A glutamate on one helix of APE_1087b, an archaeal DNA-binding protein, sat in the middle of the site targeted here, with nonpolar side chains beside it and an arginine on a nearby loop. The binder was a nanobody, numbered sequentially along its chain. All structures were computer models, and each effect on binding was a prediction made by scoring the modelled interface.

Target sequence: MSYEYDDELEEIRRRKMLELQRRLEEERRREEEQARLRAQKDAILRRLLTSKARERLANLRLVRPEIAEAAENAVIQLVQTGRITPPVDDDTLVQILLELDRSTRRDFEIRIKRK

Starting nanobody: QVQLQESGGGLVQAGGSLRLSCTVSGRTGSHPAMGWFRQAAGKGREFVAAMSLLFDSTYHTDSVKGRFTISKDSAKNTMYLQMNSLKPEDTAVYYCAHGRSVGGIDEPSGYINWGQGTQVTVSS

Predicted structure:
């Protein structure tokens, strides 16, 4: 059994273990908060979108999650500002997606995909 | 049911200006496209300019870019087409239209409601 050195090394290991546990708990809390915010947003969107529009967004999230999130935020904002009236159908969602792509990408790519 | 009424047409000399108005009555909240089309004698309807009400994006056919400007006044439920530097080739009946842009904002088949038209005549 080591003397003073062994006790100090054990204290250092204990402090490092406690810090790791704190960081893991903080990461878990952050993950739970993000999951809760996502669920809240999904509940809002379920009320704003038709089932076909929600299906399109779900499929889009699998391949282009950044565009899907932009579209989700746009739907909420457009309804809140009175620019569109819920329920938002699939055709209206497609128009939102096309216009978002135009504002962030060359219009030319959208025309190729439509035709 | 959405109803559209154009005004502001008339006779103007080449190089002159006109502002067309399209007053919208009734409401459909989910159809974002408002457009101007024109039809010269003996021809089909031609896309001129359009606006999407989603993000206020504007679109113009190449022959009118820099000369025509589409705008709106939401308080008056009115869309405008400011036409500057008018040419005899701009002579036509101008129609405002309302609908969707899914097939393209320049496609007349996407527009559900149409006004009765206003004559614009540009003399040389």
């Amino acid at each position: 059994m080591s003397y003073e050195y062994d006790d100090e090394l054990e204290e250092i290991r204990r402090r490092k273990m406690l810090e790791l546990q704190r960081r893991l708990e903080e990461e878990r809390r952050r993950e739970e908060e993000q999951a809760r915010l996502r669920a809240q947003k999904d509940a809002i969107l379920r009320r704003l979108l038709t089932s076909k529009a929600r299906e399109r967004l779900a499929n889009l999230r699998l391949v282009r999650p950044e565009i899907a999130e932009a579209a989700e935020n746009a739907v909420i904002q457009l309804v809140q500002t009175g620019r569109i009236t819920p329920p938002v159908d699939d055709d209206t969602l497609v128009q939102i997606l096309l216009e978002l792509d135009r504002s962030t990408r060359r219009d030319f790519e959208i025309r190729i995909k439509r035709k | 049911q959405v109803q559209l009424q154009e005004s502001g047409g008339g006779l103007v000399q080449a190089g002159g200006s006109l502002r067309l108005s399209c007053t919208v009555s009734g409401r459909t909240g989910s159809h974002p496209a408002m457009g101007w089309f024109r039809q010269a004698a003996g021809k089909g309807r031609e896309f001129v300019a359009a606006m999407s009400l989603l993000f206020d994006s504007t679109y113009h056919t190449d022959s009118v870019k820099g000369r025509f400007t589409i705008s709106k006044d939401s308080a008056k439920n009115t869309m405008y087409l400011q036409m500057n530097s008018l040419k005899p080739e701009d002579t036509a009946v101008y129609y405002c239209a309302h609908g969707r842009s899914v097939g393209g904002i320049d496609e007349p088949s996407g527009y559900i409601n149409w006004g009765q038209g206003t004559q614009v005549t540009v003399s040389s």

The glutamate was the target's E99 and the arginine its R83. At the start, the nanobody's CDR2 loop hydrogen-bonded to E99 through S52 and S57, packed against the helices through L54 and F55, and formed a salt bridge to R83 through D56. Each round edited the reference, meaning the best design up to that point.

Round 1 combined S30R in CDR1, Y59F in CDR2 and R100Y in CDR3, and gave a poorer predicted binder. In the reference, S30 hydrogen-bonded to the backbone of target T85, Y59 rested against target R102, and R100 formed salt bridges with target D89 and D91. The variant could not be placed reliably. Removing a positive charge from that acidic patch may have hurt, but no edit was isolated.

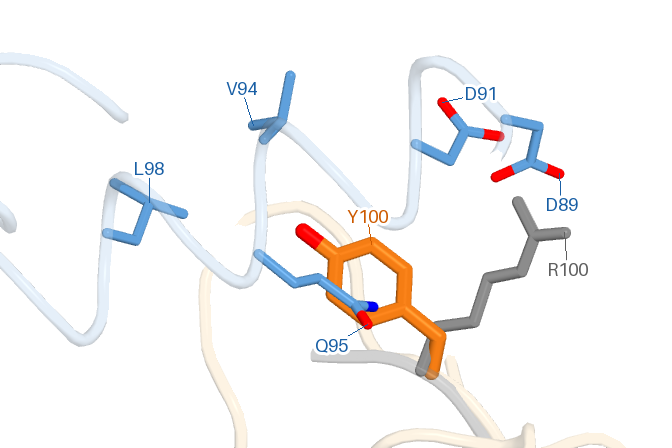
R100Y overlaid on the earlier pose near target D89 and D91, with the old side chain gray, the new one orange and target residues blue. Here and below, any dashes link polar atoms that lie close in one sampled model; the text counts only contacts that most of the models share.

Round 2 tried L53K in CDR2, which was inferior by the score. L53 had hydrogen-bonded to target R83 through its backbone, and with lysine no dependable pose emerged. Lysine offers the same backbone, so the lost contact alone did not explain the result.

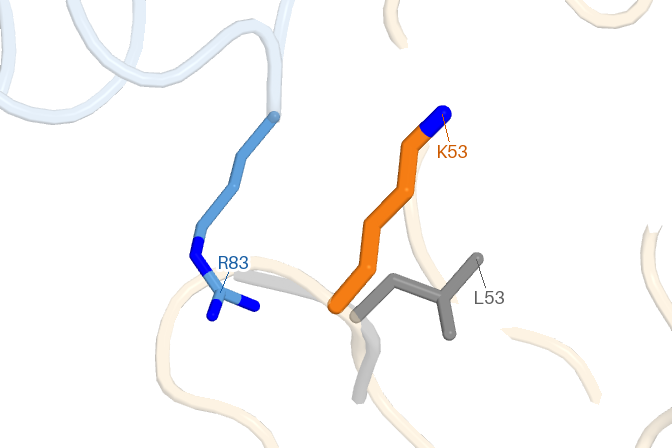
L53K beside target R83.

In round 3, P32F in CDR1, F55L in CDR2 and D106L in CDR3 together made a better predicted binder, which became the reference. Where proline had leaned on target Q95, the larger F32 lay against target I84 and T92. L55 preserved the phenylalanine's packing on target L78, E99 and L100 and added a backbone hydrogen bond to E99, as did the binder's S57. Position 106 made no consistent contact before or after. A closer fit around E99 was a plausible benefit, though the credit belonged to the set.

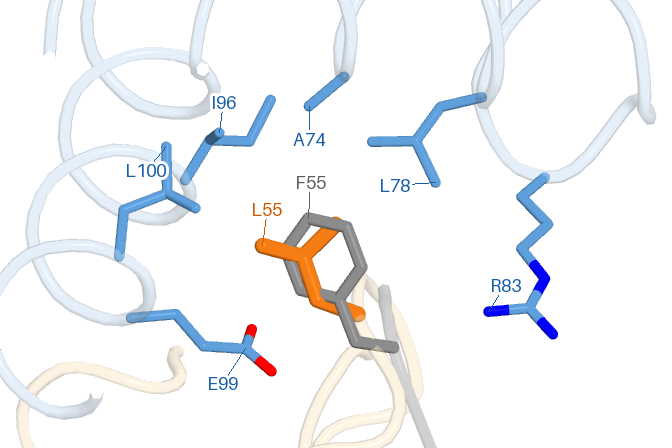
F55L among target L78, E99 and L100.

D56K, in round 4, was far inferior by the score. The aspartate's salt bridge to target R83 gave way to a model with no trustworthy pose. The likely cause was charge reversal, since lysine would repel the arginine that aspartate attracted.

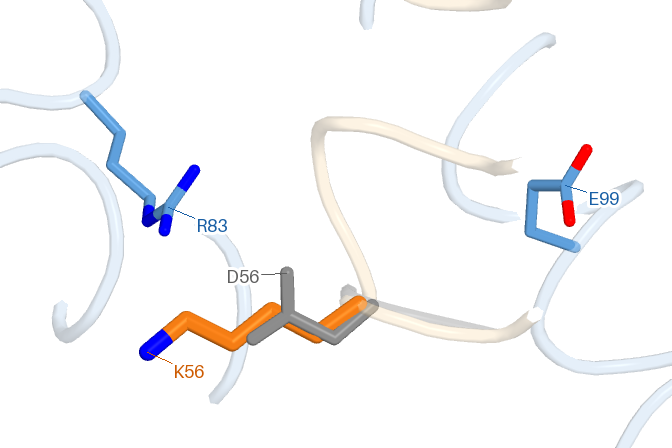
D56K near target R83 and E99.

Round 5 made L54T and produced a much poorer predicted binder. L54 had packed on target Q95 while its backbone bonded to R83, but the threonine variant found no convincing placement. A shorter, more polar side chain probably covered this partly nonpolar surface less well.

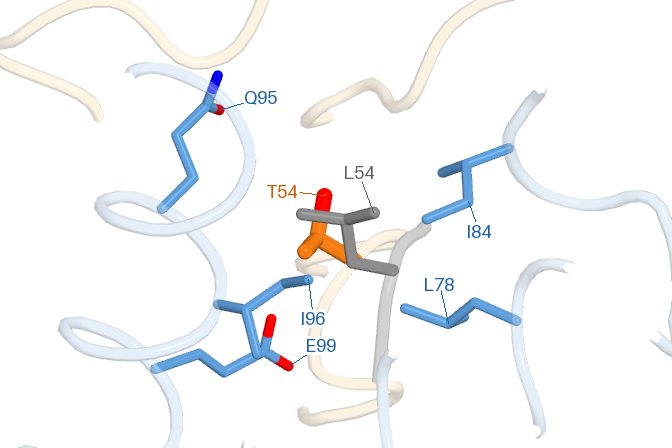
L54T overlaid on the earlier pose near target L78, Q95 and I96.

Round 6 introduced S52G in CDR2, which was superior by the score and was carried forward. Glycine gave up the serine's hydrogen bond to target E99 and only grazed that residue. The pose shifted, however, and the backbones of binder residues 53, 54 and 56 now bonded to E99. Backbone bonds from L54 to target R83 and from V102 to target R102 were lost. Removing the side chain apparently let the loop close around the glutamate, whose carboxylate suits a cluster of backbone NH groups.

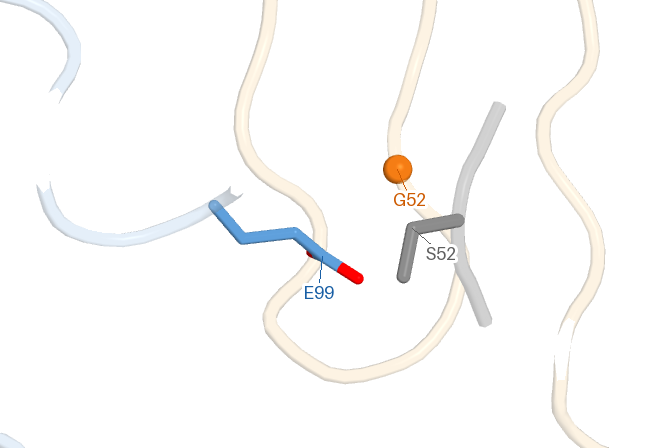
S52G next to target E99.

With L55F, Y59P and the CDR3 edit G104T, round 7 yielded a far poorer predicted binder. L55 had been lodged against target L78, E99 and L100, whereas Y59 was only marginally involved and G104 had no stable contact. The variant's pose was uncertain. Phenylalanine had fitted at 55 in the starting design, so backbone strain from the other edits was also possible.

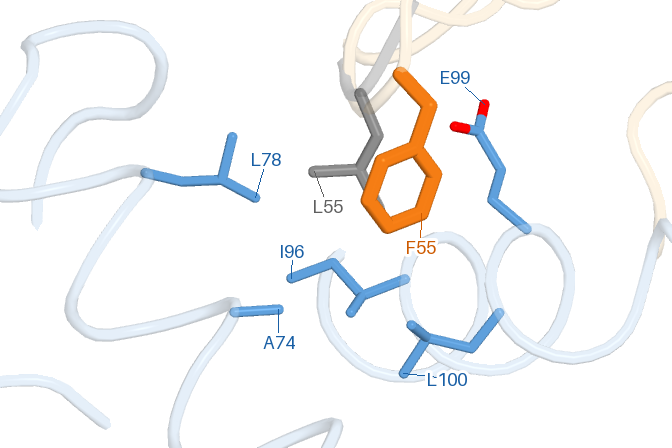
L55F near target L78, E99 and L100.

Round 8 paired L53K with D56E. The result was far superior by the score and took over as the reference. E56 kept both the salt bridge to target R83 and the backbone bond to E99. As the pose shifted, the backbone at 53 switched from E99 to R83, and L54 regained its bond to R83. The binder's Y59 met target T104 and its S101 bonded to target E109, while L54 left target Q95 and L55 left target L78. Glutamate's extra reach may have allowed this arrangement, but the edits were not separated here. L53K alone had lost in an earlier background, a reminder that an edit's value can depend on its neighbours.

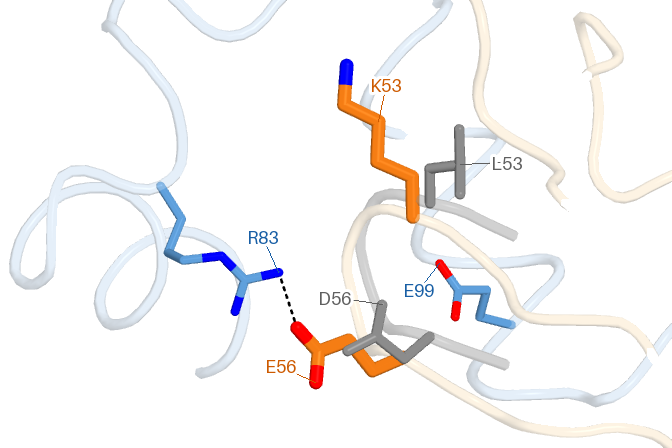
D56E and L53K with target R83 and E99.

Round 9, with F32Y, K53L and L54I, gave a much poorer predicted binder. Y32 added a hydrogen bond to target T92, and I54 kept its backbone bonds while extending its packing from target I96 to L78 and Q95. L53, though, lost the backbone bond to R83. The added contacts did not translate into a better prediction.

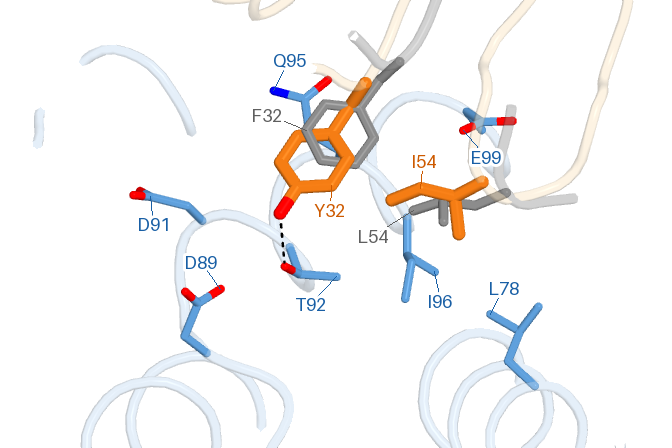
L54I and F32Y near target L78, T92, Q95 and I96.

Round 10 combined G29S in CDR1 with F32Y and K53L, and was far inferior by the score. Position 29 stayed out of steady contact, Y32 again bonded to target T92, and L53 again let go of R83. The pose moved, breaking bonds from binder T58 to target R102 and from binder S101 to target E109. The edits shared with round 9 were the natural suspects, although neither could be blamed alone.

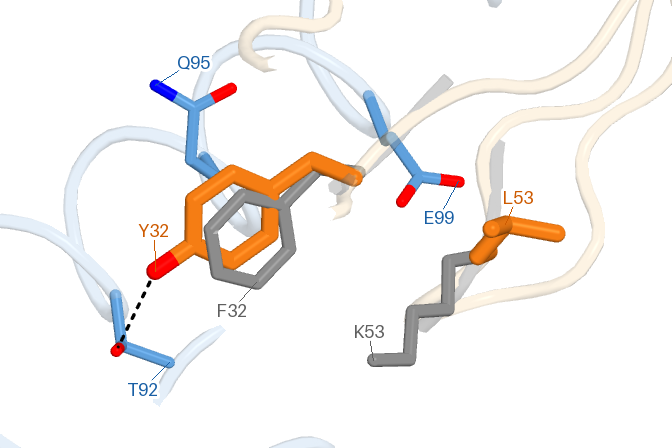
F32Y and K53L near target T92, Q95 and E99, with the old binder overlaid on the new pose.

L54G made round 11's design a far poorer predicted binder. Leucine had packed on target I96 and bonded through its backbone to R83 and E99, and glycine left no reliable pose. As with threonine, the result suggested a need for nonpolar bulk here.

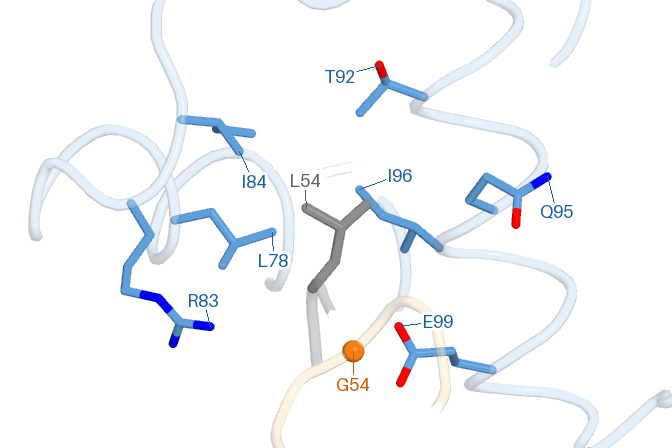
L54G overlaid on the earlier pose near target R83, I96 and E99.

Round 12 tested L55G, which scored as far inferior. L55 had packed on target E99 and L100 and made a backbone bond to E99. Without its side chain the complex could not be modelled with confidence, probably because glycine both uncovered that surface and loosened the loop.

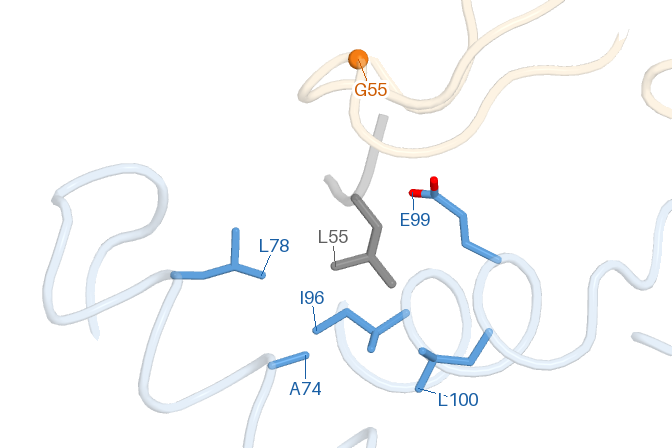
L55G overlaid on the earlier pose near target E99 and L100.

In round 13, G52R and K53H produced a much poorer predicted binder. R52 filled the space glycine had left, packing on target L98 and E99 and bonding to the backbone of target S103, while H53 retained the bond to R83. Meanwhile the binder's F32 and V102 lost contacts with target Q95, and S101 lost its bond to E109. The bulky arginine may have disturbed the neighbouring loops, though it was not tested alone.

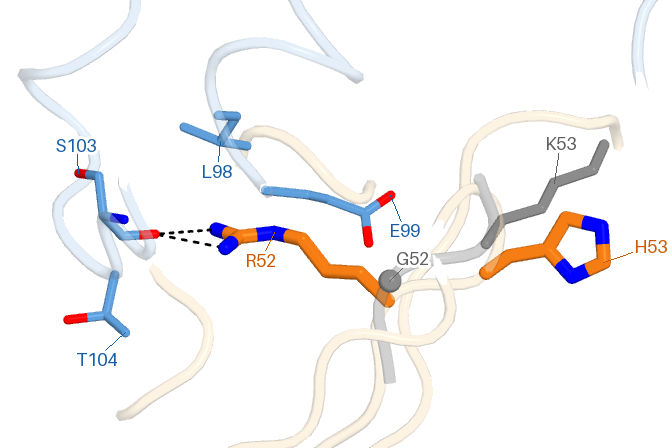
G52R and K53H near target L98, E99 and S103.

Round 14 made the single edit G52N, far inferior by the score. Glycine had just brushed target E99, and asparagine left the placement unresolved. Since glycine had also beaten serine, this position seemed to do best with no side chain.

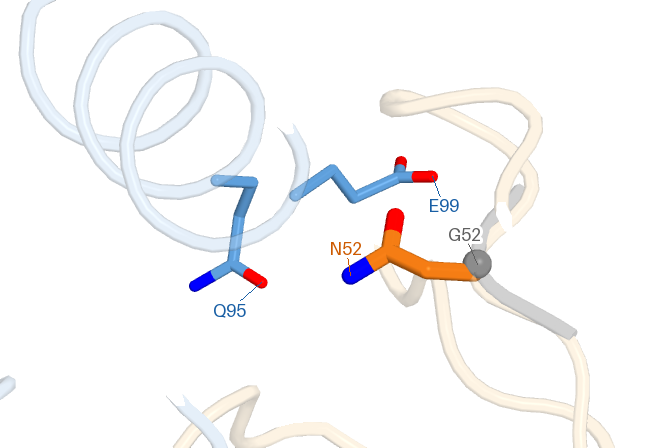
G52N overlaid on the earlier pose near target Q95 and E99.

F32L, S57A and Y59S made up round 15, a far poorer predicted binder. L32 still packed on target Q95, but A57 lost the serine's hydrogen bonds to E99, and S59 lost the aromatic ring's packing on target R102 and T104. The pose shifted, and the binder's T58 and S101 lost hydrogen bonds too. Either CDR2 edit could have contributed.

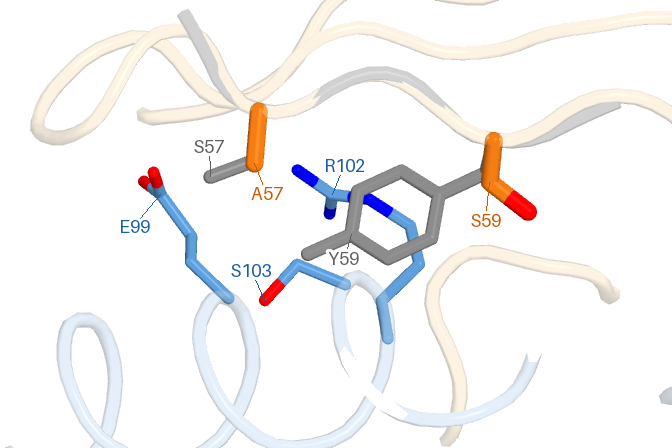
S57A and Y59S near target E99, R102 and S103, with the old binder overlaid on the new pose.

Round 16 placed S101A, S109N and G110E in CDR3, and the design was much inferior by the score. Alanine lacked the hydroxyl with which S101 had bonded to target Q95 and E109, while binder positions 109 and 110 made no lasting contact in either form. In the altered pose, the binder's Y59 and I105 left target T104. The missing hydroxyl was the most direct explanation, but an unproven one.

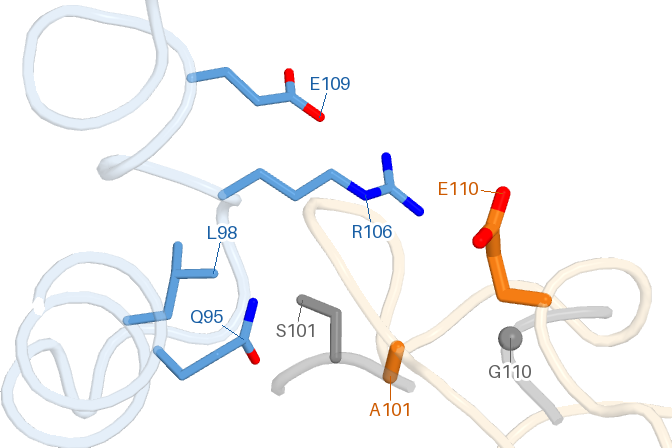
S101A and G110E with target Q95, L98, R106 and E109.

Round 17 brought together L54V, S57R and the CDR3 edit G103H, giving a far poorer predicted binder. V54 preserved leucine's contacts, and H103, like the glycine before it, only skimmed the target. R57 kept the backbone bond to target E99 but turned its side chain to target S103. The binder's T58 and Y59 also lost contacts. As in round 15, losing the serine's hold on E99 may have been costly.

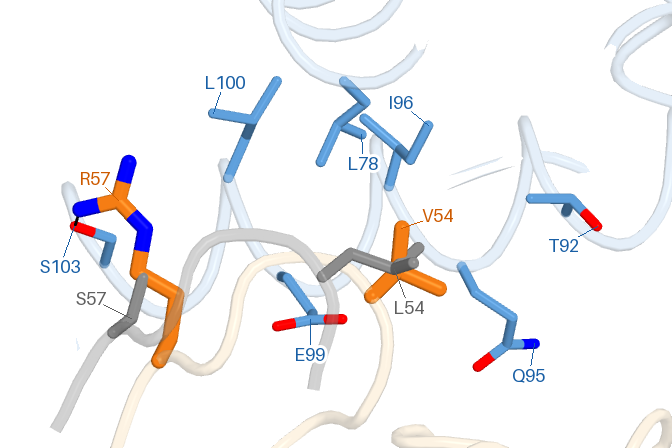
L54V and S57R near target I96, E99 and S103.

V102K in CDR3, the edit of round 18, was far inferior by the score. Valine had packed on target L98 and E99 and bonded through its backbone to Q95. Lysine made no persistent contact, even with an acidic residue close by, and the shifted pose cost the binder's S57 its bonds to E99. A long, charged side chain seemed ill suited to this nonpolar contact.

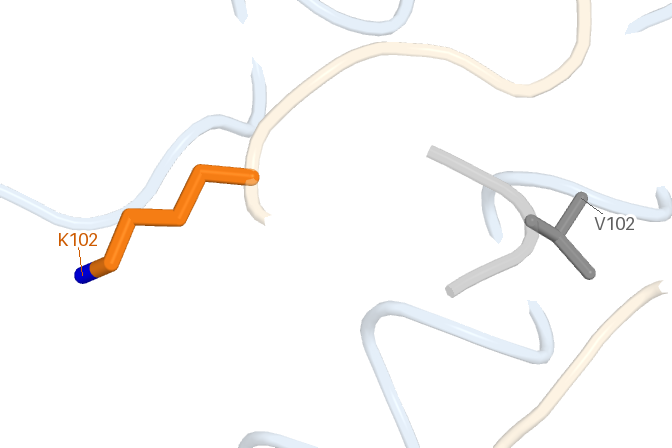
V102K with the old binder overlaid on the new pose and no target residue near enough to draw.

The best design overall came from round 8 and carried P32F, S52G, L53K, F55L, D56E and D106L. It was a far better predicted binder than the start, with a confidently modelled interface, although its framework K72 still lay near the like charge of target R83.

Final nanobody: QVQLQESGGGLVQAGGSLRLSCTVSGRTGSHFAMGWFRQAAGKGREFVAAMGKLLESTYHTDSVKGRFTISKDSAKNTMYLQMNSLKPEDTAVYYCAHGRSVGGILEPSGYINWGQGTQVTVSS

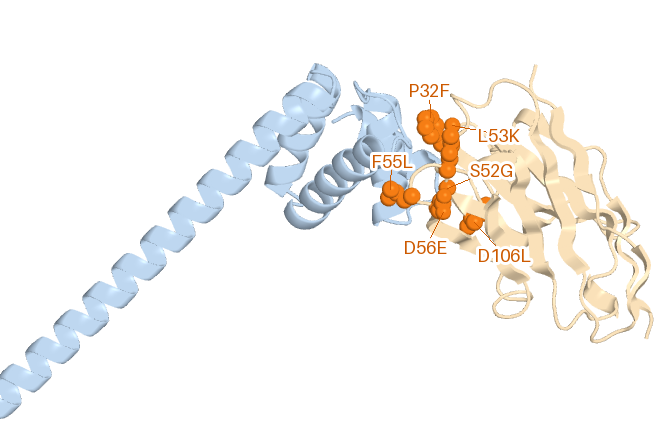
The final complex, with the target pale blue, the binder pale orange and side chains that differ from the start as orange spheres.

The predictions favored a CDR2 loop wrapped around target E99, with glycine at binder position 52, backbone hydrogen bonds from 54 through 57, and a serine hydroxyl at 57. Target R83 was best met by an acidic residue at 56, in the best design a glutamate accompanied by K53. Leucines at 54 and 55 and valine at 102 supplied nonpolar packing against target I96, L100 and L98, respectively. The binder's F32, Y59 and S101 supported the edges, though they were never tested singly. The models argued against side chains at 52, glycine or threonine at 54, glycine at 55, and lysine at 56 or 102, and against trading the bonds around E99 and R83 for new contacts elsewhere.